# Reading the interface between a minibinder and a Bacillaceae phosphohydrolase

The target is a phosphohydrolase from Bacillaceae, or possibly one domain of it.

Target sequence: MNSVDKAIQFAACAHEGQYRKGTDIPYITHPFTVSMMLQKEGATVEQVVAGLLHDTVEDTDVTYSIVEKEFGEEIGNLVRACSESDKSASWEERKQETILKMKHVDEKAIPIILADKIHNLSSSYQDYLVVGDRIWDRFNRGKDQQQWYYESLVQAMKERGVQGSLFDEFAELVKNMFS

The binder is a 70-residue miniprotein with three helices.

Starting binder sequence: SLNPESIRIIARAFGVRLESLRGKVGPDPARRAQYESVERKLAELRAAPVEKQPALLQDLVESFYDYLMS

In silico complex, binder last:
């Protein structure tokens, strides 16, 4: 079984019974879409696999040790780079950590982070086109804090020198959502 | 290439997601046509011989992504 097939089955098992927030959509559709976005952009097999696994430690009982054992150190490091370090911290602290880490995060993780943010924000943008500003009622934080987070992330990536079609797509989506 | 079990897992999950969107597509004929194209690709994947399924799954997910981004 190749590493992509192994990762699909591993992630499907880990996310079993999980759904996208407020829906009955199986959670596995998110990391699979992230992995296909990466594959379309010509990402490495390690990046595609890490995209499939990127929420397994954060959102399930899977540990970094298990990911490293099953998929190796490089994939484990990419999953760690995509994950928040302390889920018990406040929303603001967790998002500030994500913004600040863009200065030093492994360059190989950046496409994975971009694909993840694009997929999540594009789903919200489609809903915004239907319900307008009522979309913000779905978040623990209002429009201003969501805007602060995404605009700060775009700026941090610019300062890091991030370029390419995924970054351009992300920056345009952030502009359309909040301008 | 993906094995049949992986394809079945993903195809089932995307079938659920596509169904959840049916009532939310709205009245725009172009958007509805795009949605219906995604539905047809899922049906094609499910009917296809195993050796064609990996490419059809990739096409399905790309079409779904294009629908979300349009």
């Amino acid at each position: 079984m190749n590493s992509v097939d192994k990762a699909i089955q591993f992630a499907a098992c880990a996310h079993e019974g999980q759904y996208r927030k407020g829906t009955d959509i199986p959670y596995i559709t998110h990391p699979f879409t992230v992995s296909m976005m990466l594959q379309k952009e010509g990402a490495t097999v390690e990046q595609v696999v890490a995209g499939l696994l990127h929420d397994t430690v954060e959102d399930t009982d899977v540990t970094y040790s298990i990911v490293e054992k099953e998929f190796g150190e490089e994939i484990g490091n990419l999953v760690r780079a995509c994950s928040e370090s302390d889920k018990s911290a406040s929303w603001e602290e967790r998002k500030q950590e994500t913004i600040l880490k863009m200065k030093h995060v492994d360059e190989k993780a950046i496409p994975i982070i971009l694909a993840d943010k694009i997929h999540n924000l594009s789903s919200s943008y489609q809903d915004y086109l239907v319900v307008g500003d009522r979309i913000w009622d779905r978040f623990n934080r209002g429009k201003d804090q969501q805007q602060w987070y995404y605009e700060s992330l775009v700026q941090a990536m610019k300062e890091r020198g991030v370029q390419g079609s995924l970054f351009d797509e992300f920056a345009e989506l952030v502009k359309n959502m909040f301008s | 290439s993906l094995n049949p079990e992986s394809i079945r897992i993903i195809a089932r999950a995307f079938g659920v997601r596509l169904e959840s969107l049916r009532g939310k597509v709205g009245p725009d004929p172009a958007r509805r046509a795009q949605y219906e194209s995604v539905e047809r690709k899922l049906a094609e994947l499910r009917a296809a011989p195993v050796e064609k399924q990996p490419a059809l799954l990739q096409d399905l997910v790309e079409s779904f992504y294009d629908y979300l981004m349009s």

The site is mostly helical. It includes the target's N-terminal region around D5, I8 and Q9, its loop at I25 and P26, its helix running through T29, F32, M37 and K40, and its surface around I118 and Q126.

All structures and mutation effects here come from computational prediction, and none has been measured. Each candidate changes one binder residue in the current lead, the best design so far.

## The binder's first helix and N-terminal loop

V16->H gives a worse predicted binder. In the starting design, V16 rests against target P26, but the histidine variant cannot be placed reliably. A larger, more polar ring may be a poor partner for the proline's nonpolar surface.

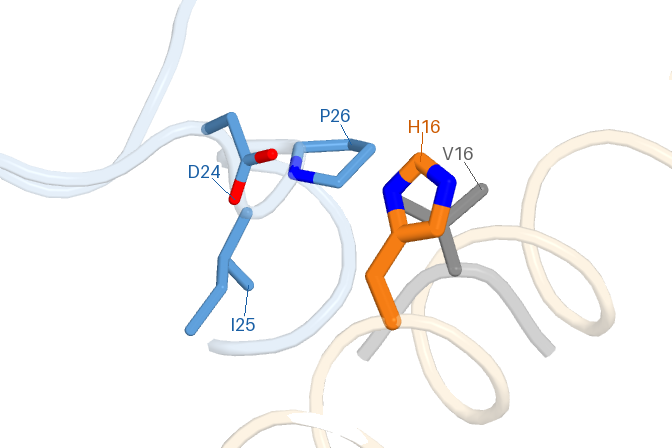
V16->H near target D24, I25 and P26, with the old side chain gray, the new one orange and target residues blue. In every panel, a dashed line is a polar contact in that particular model; the text follows the consensus of the predictions, so the two can differ.

The predicted interface for A13->E is likely worse than the current lead's. A13 also lies against target P26, and with glutamate no dependable binding arrangement emerges. A spot that suits a methyl group may lack room for a long, charged side chain.

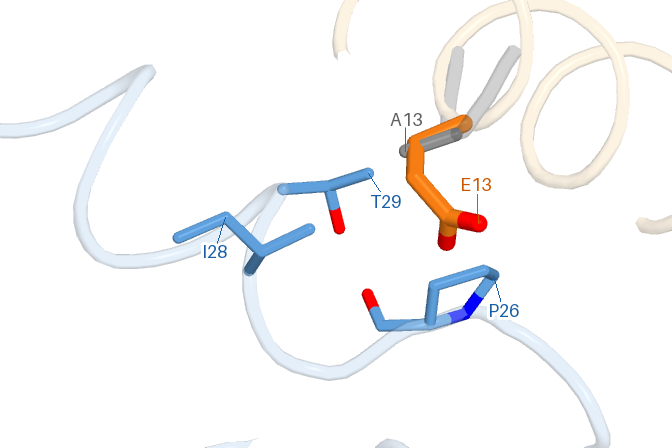
A13->E laid onto the earlier design's pose, with target P26, I28 and T29.

Next to the current lead, the L2->E variant is predicted to bind worse. L2 touches target D5 and I8, whereas the variant's placement is uncertain. Glutamate plausibly gives up hydrophobic contact with the isoleucine while bringing negative charge toward the aspartate.

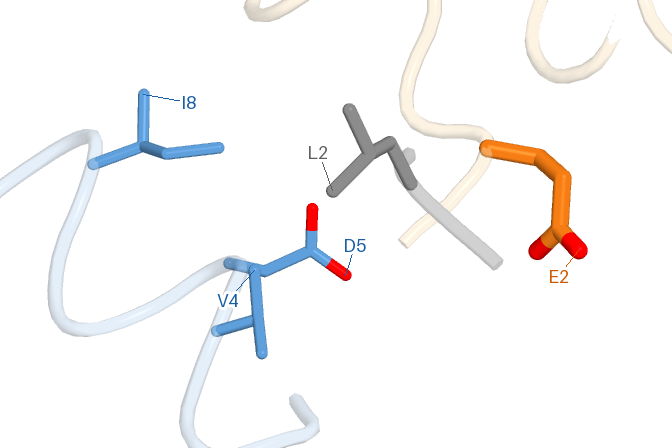
L2->E laid onto the earlier design's pose, with target V4, D5 and I8.

S6->K weakens predicted binding. S6 hydrogen-bonds to target D5 and Q9 and sits against target I8. Lysine leaves no trustworthy pose to inspect, but it is probably too long to reproduce those bonds, despite its opposite charge to the aspartate. The starting design remains the lead.

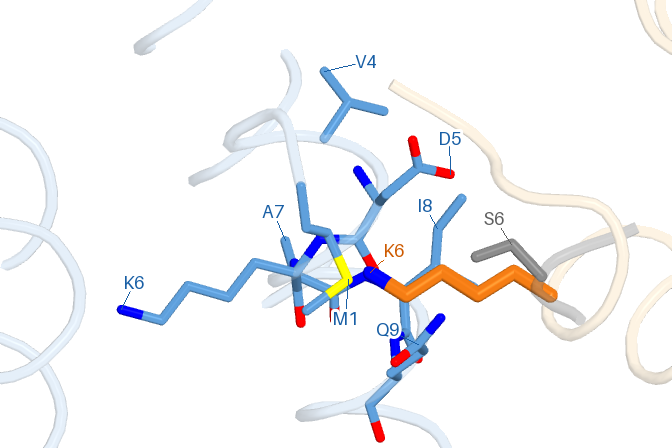
S6->K laid onto the earlier design's pose, with target residues including D5, I8 and Q9.

## The binder's third helix at target M37

With Y65->L, the modelled interface is likely better than the current lead's. Y65 contacts target M37 and hydrogen-bonds to target E169. Leucine gives up that bond and nestles against target M36 and M37, suggesting that a compact aliphatic group suits these methionines.

Elsewhere, binder L2, I9 and L68 gain contacts with target V4, A12 and S122 respectively, while binder F14 leaves target T29. Y65->L is carried forward.

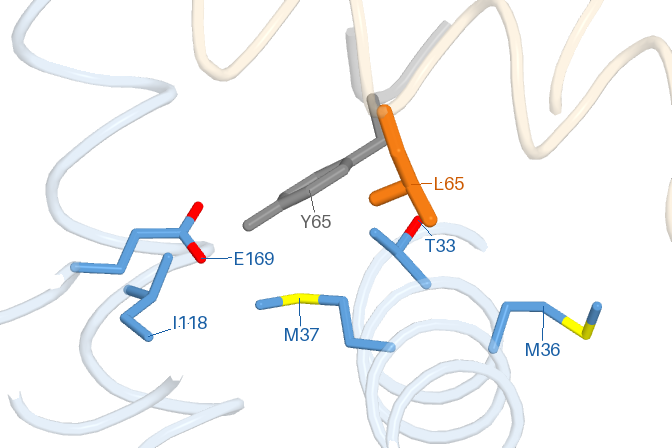
Y65->L with target T33, M36, M37, I118 and E169.

## Along the target's N-terminal helix

Compared with the current lead, I10->A is expected to bind far worse. I10 bridges target I8 and F32, and the alanine variant has no reliable placement. A methyl group is presumably too small to span these hydrophobic residues.

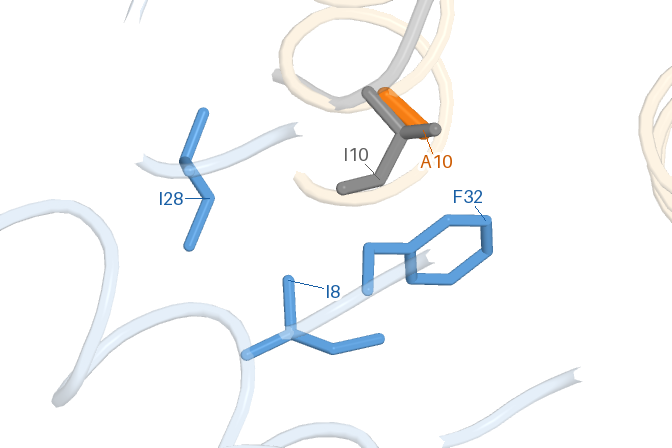
I10->A laid onto the earlier design's pose, with target I8, I28 and F32.

E5->I makes a worse predicted binder. E5 leans on target Q9, which isoleucine only grazes. Binder N3 loses its hydrogen bond to that glutamine and binder I9 leaves target A12, although binder F14 regains target T29. A longer, polar side chain may suit the glutamine better.

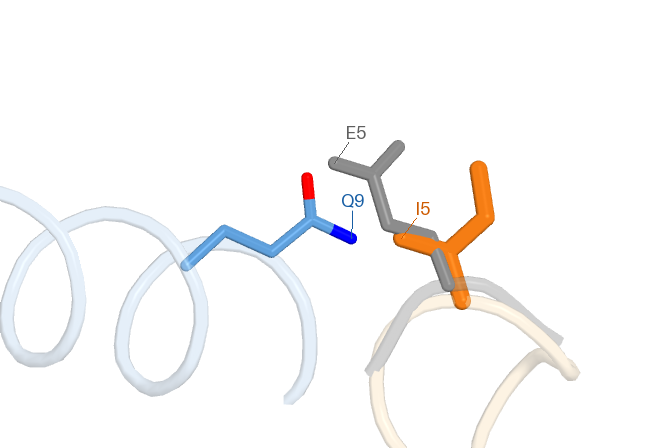
E5->I beside target Q9.

The computed interface for I9->E is likely far worse than the current lead's. I9 covers target A12, while the glutamate variant's position is unresolved. Putting a charge against the alanine's methyl group may cost hydration without supplying a polar partner.

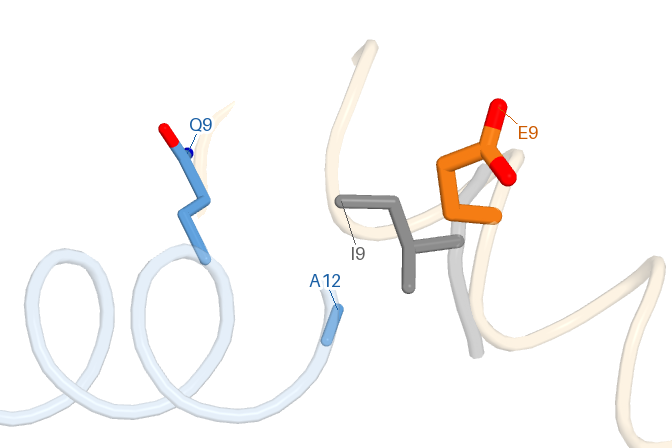
I9->E laid onto the earlier design's pose, with target Q9 and A12.

Relative to the current lead, L2->V is predicted to bind far worse. L2 now lies against target V4 and I8, and valine yields no convincing pose. Both are hydrophobic, so leucine's reach and shape seem to matter as well.

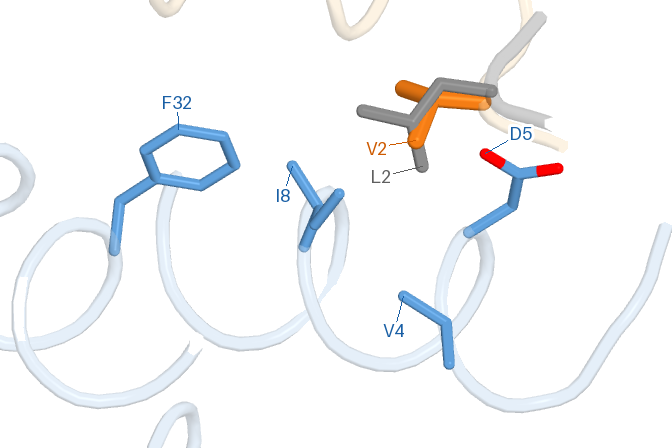
L2->V with target V4, D5, I8 and F32.

## Around target I25, T29 and F32

R17->E gives a far better predicted binder. R17 touches target I25 and hydrogen-bonds to target H119 and S123. Glutamate keeps the isoleucine contact and exchanges those bonds for packing against target T29, where its length and carboxylate may fit better.

The contacts do not fully explain so large a gain: binder K24 now approaches the like-charged target R138, and the links from binder N3 to target Q9 and binder I9 to target A12 disappear. R17->E joins Y65->L in the lead.

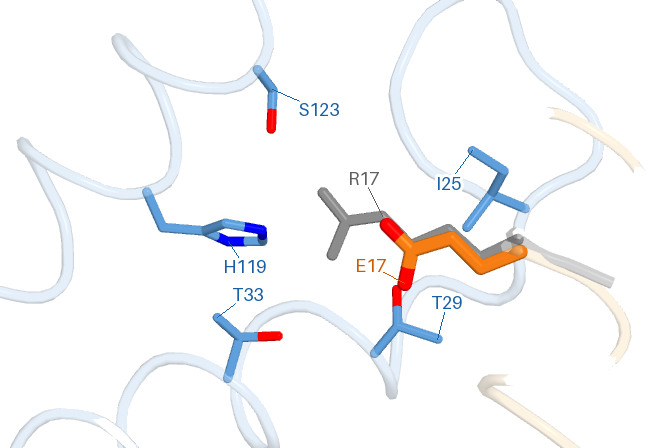
R17->E with target I25, T29, T33, H119 and S123.

In this background, the predicted interface for I10->A is likely worse than the current lead's. Alanine retains target F32 but loses target I8. Binder I9 picks up target I8 and A12, and binder A13 replaces E17 against target T29. These adjustments apparently cannot make up for the missing bulk.

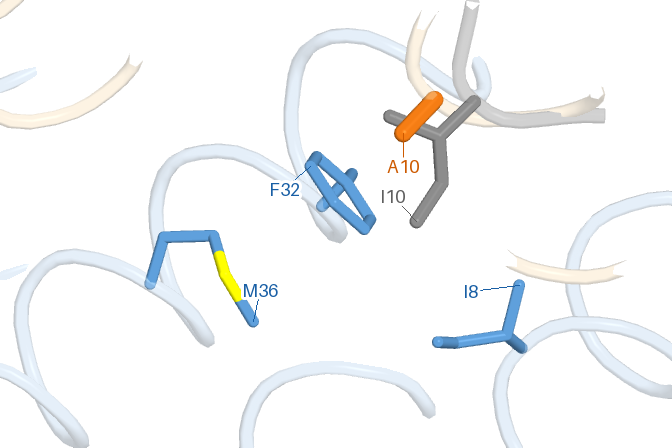
I10->A with target I8, F32 and M36.

## The edge at target K40

Next to the current lead, E62->D is predicted to bind about equally well. E62 has no consistent target partner, whereas aspartate touches target K40, and binder F14 regains target T29. The added contacts bring no clear benefit, so E62 stays.

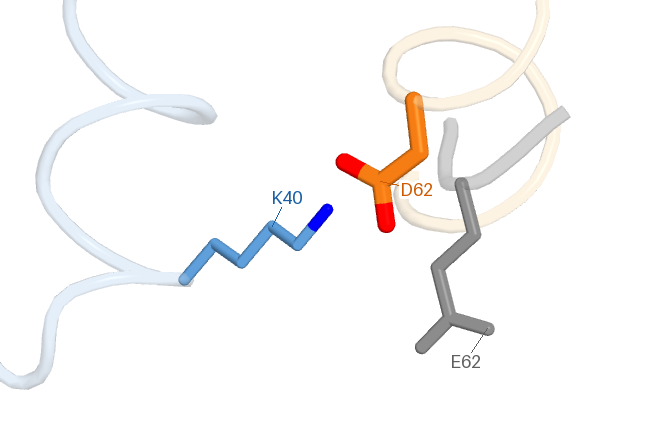
E62->D beside target K40.

D66->E leaves predicted binding essentially unchanged. D66 forms a salt bridge with target K40, while glutamate makes no lasting contact. That bridge appears to contribute little, as is common where water competes for charged groups. The lead keeps D66.

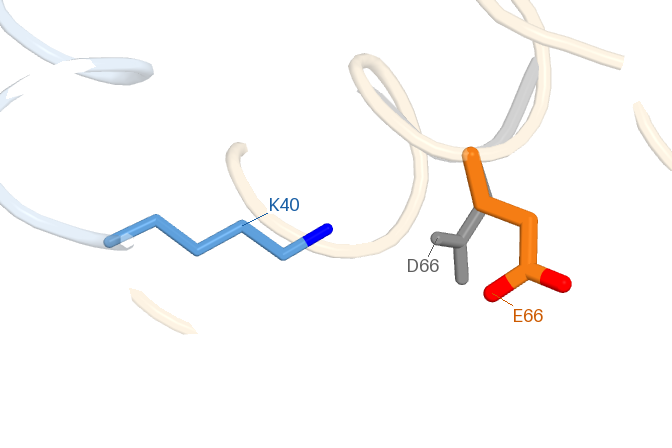
D66->E beside target K40.

## The target's N-terminal region and T29

The modelled interface for L2->D is likely far worse than the current lead's. Leucine's packing against target V4 and I8 disappears, and aspartate merely brushes target D5, although binder S1 gains a hydrogen bond to that residue. Together with the glutamate and valine candidates, this suggests that position 2 needs both hydrophobicity and reach.

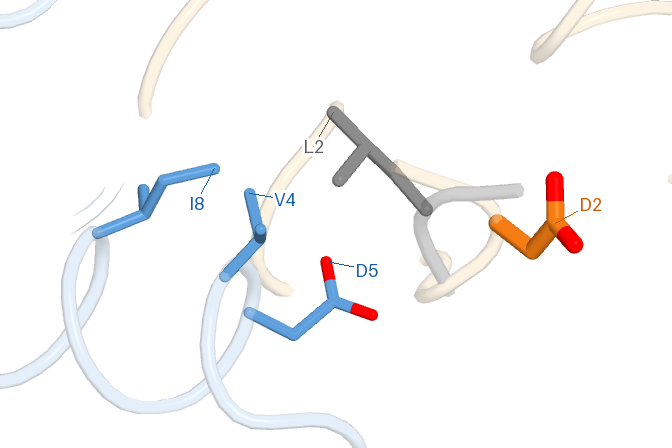
L2->D with target V4, D5 and I8.

Against the current lead, E17->D is expected to bind far worse. E17 contacts target I25 and T29, but the aspartate variant cannot be positioned with confidence. Negative charge alone therefore seems insufficient, and glutamate's extra methylene may provide the necessary reach.

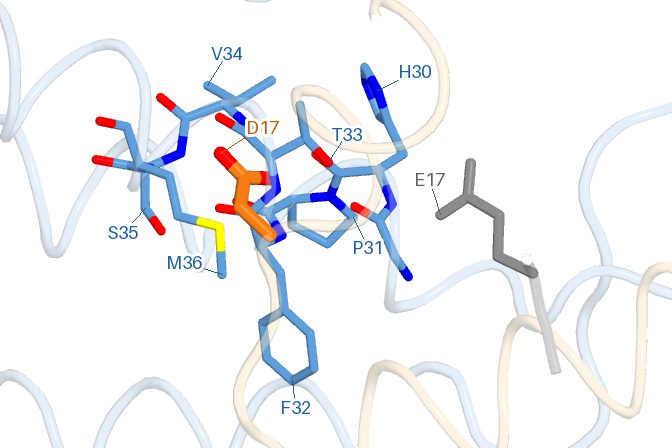
E17->D laid onto the earlier design's pose, with target residues including T29, F32 and T33.

N3->V makes a better predicted binder. Both residues lie against target D5 and hydrogen-bond to it through the backbone, so local contacts do not explain the difference.

Farther away, binder F14 gains target T29, binder V61 gains target T33, and binder Q58 hydrogen-bonds to target Q39, while binder M69 leaves target M37. Valine may restrict the loop and subtly reseat the binder. N3->V is carried forward.

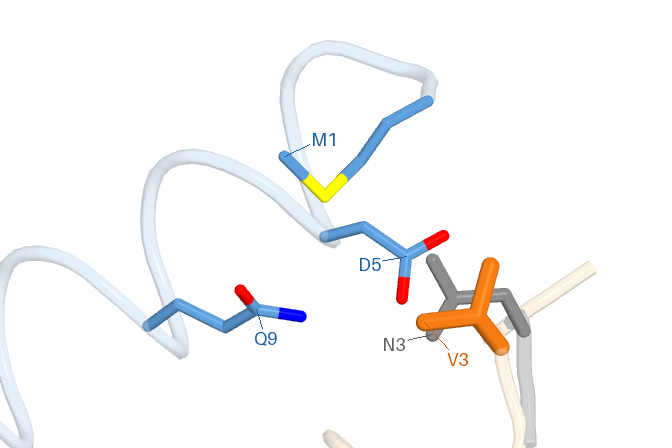
N3->V with target M1, D5 and Q9.

## The binder's C-terminal end

For M69->Y, the predicted interface is likely worse than the current lead's. M69 fits against target I118, S122 and L173. Tyrosine keeps the first two but trades the leucine for target M37.

Binder L65 gains target M36 and binder D66 forms a salt bridge with target K40, yet binder L57, Q58 and V61 lose packing against target F32, M36 and T33 respectively. The rigid ring may displace the third helix, and the lead keeps M69.

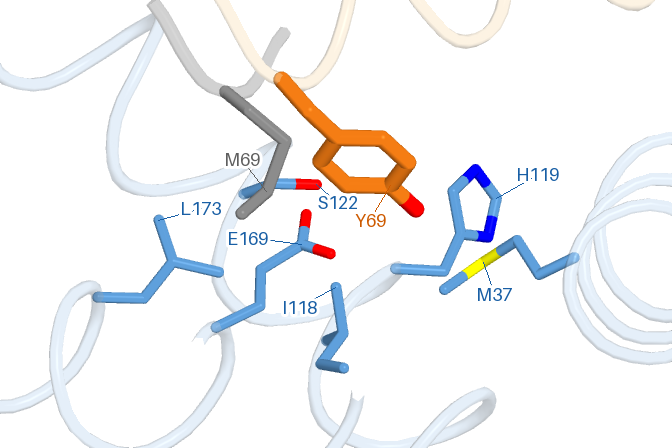
M69->Y with target M37, I118, H119, S122, E169 and L173.

## What this target wants from a binder

The best design combines N3->V + R17->E + Y65->L. It is predicted to bind far better than the starting design, and its interface is modelled with confidence.

Final binder sequence: SLVPESIRIIARAFGVELESLRGKVGPDPARRAQYESVERKLAELRAAPVEKQPALLQDLVESFLDYLMS

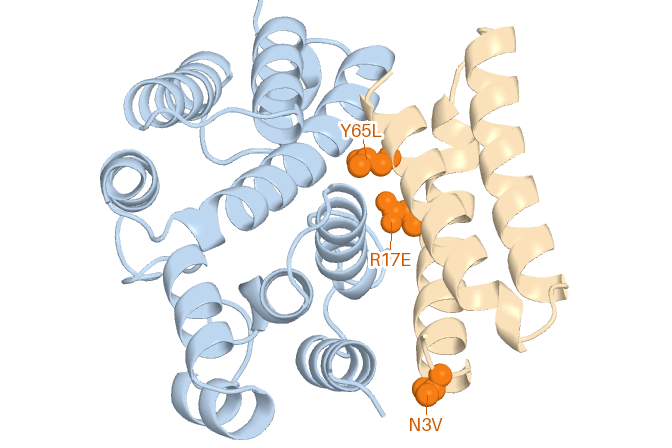
The final complex, with the target pale blue, the binder pale orange and side chains that differ from the start as orange spheres.

The predictions favor hydrophobic side chains of suitable size: binder L2 against target V4 and I8, binder I10 between target I8 and F32, binder L65 against target T33 and M37, and flexible binder M69 beside target I118 and L173. Binder F14, L57 and V61 also surround target F32, though none was varied.

At binder position 17, they favor glutamate, which hydrogen-bonds to target T29 in the final model, over arginine or aspartate. They also prefer a small hydrogen-bonding serine at position 6, compact nonpolar residues at 13 and 16 facing target P26, valine over asparagine at 3, and glutamate over isoleucine at 5.

The predictions argue against acidic residues at binder positions 2, 9 and 13, shortened side chains at 2 and 10, and bulkier replacements at 6, 16 and 69. Exchanging aspartate and glutamate at binder position 62 or 66, near target K40, makes little predicted difference.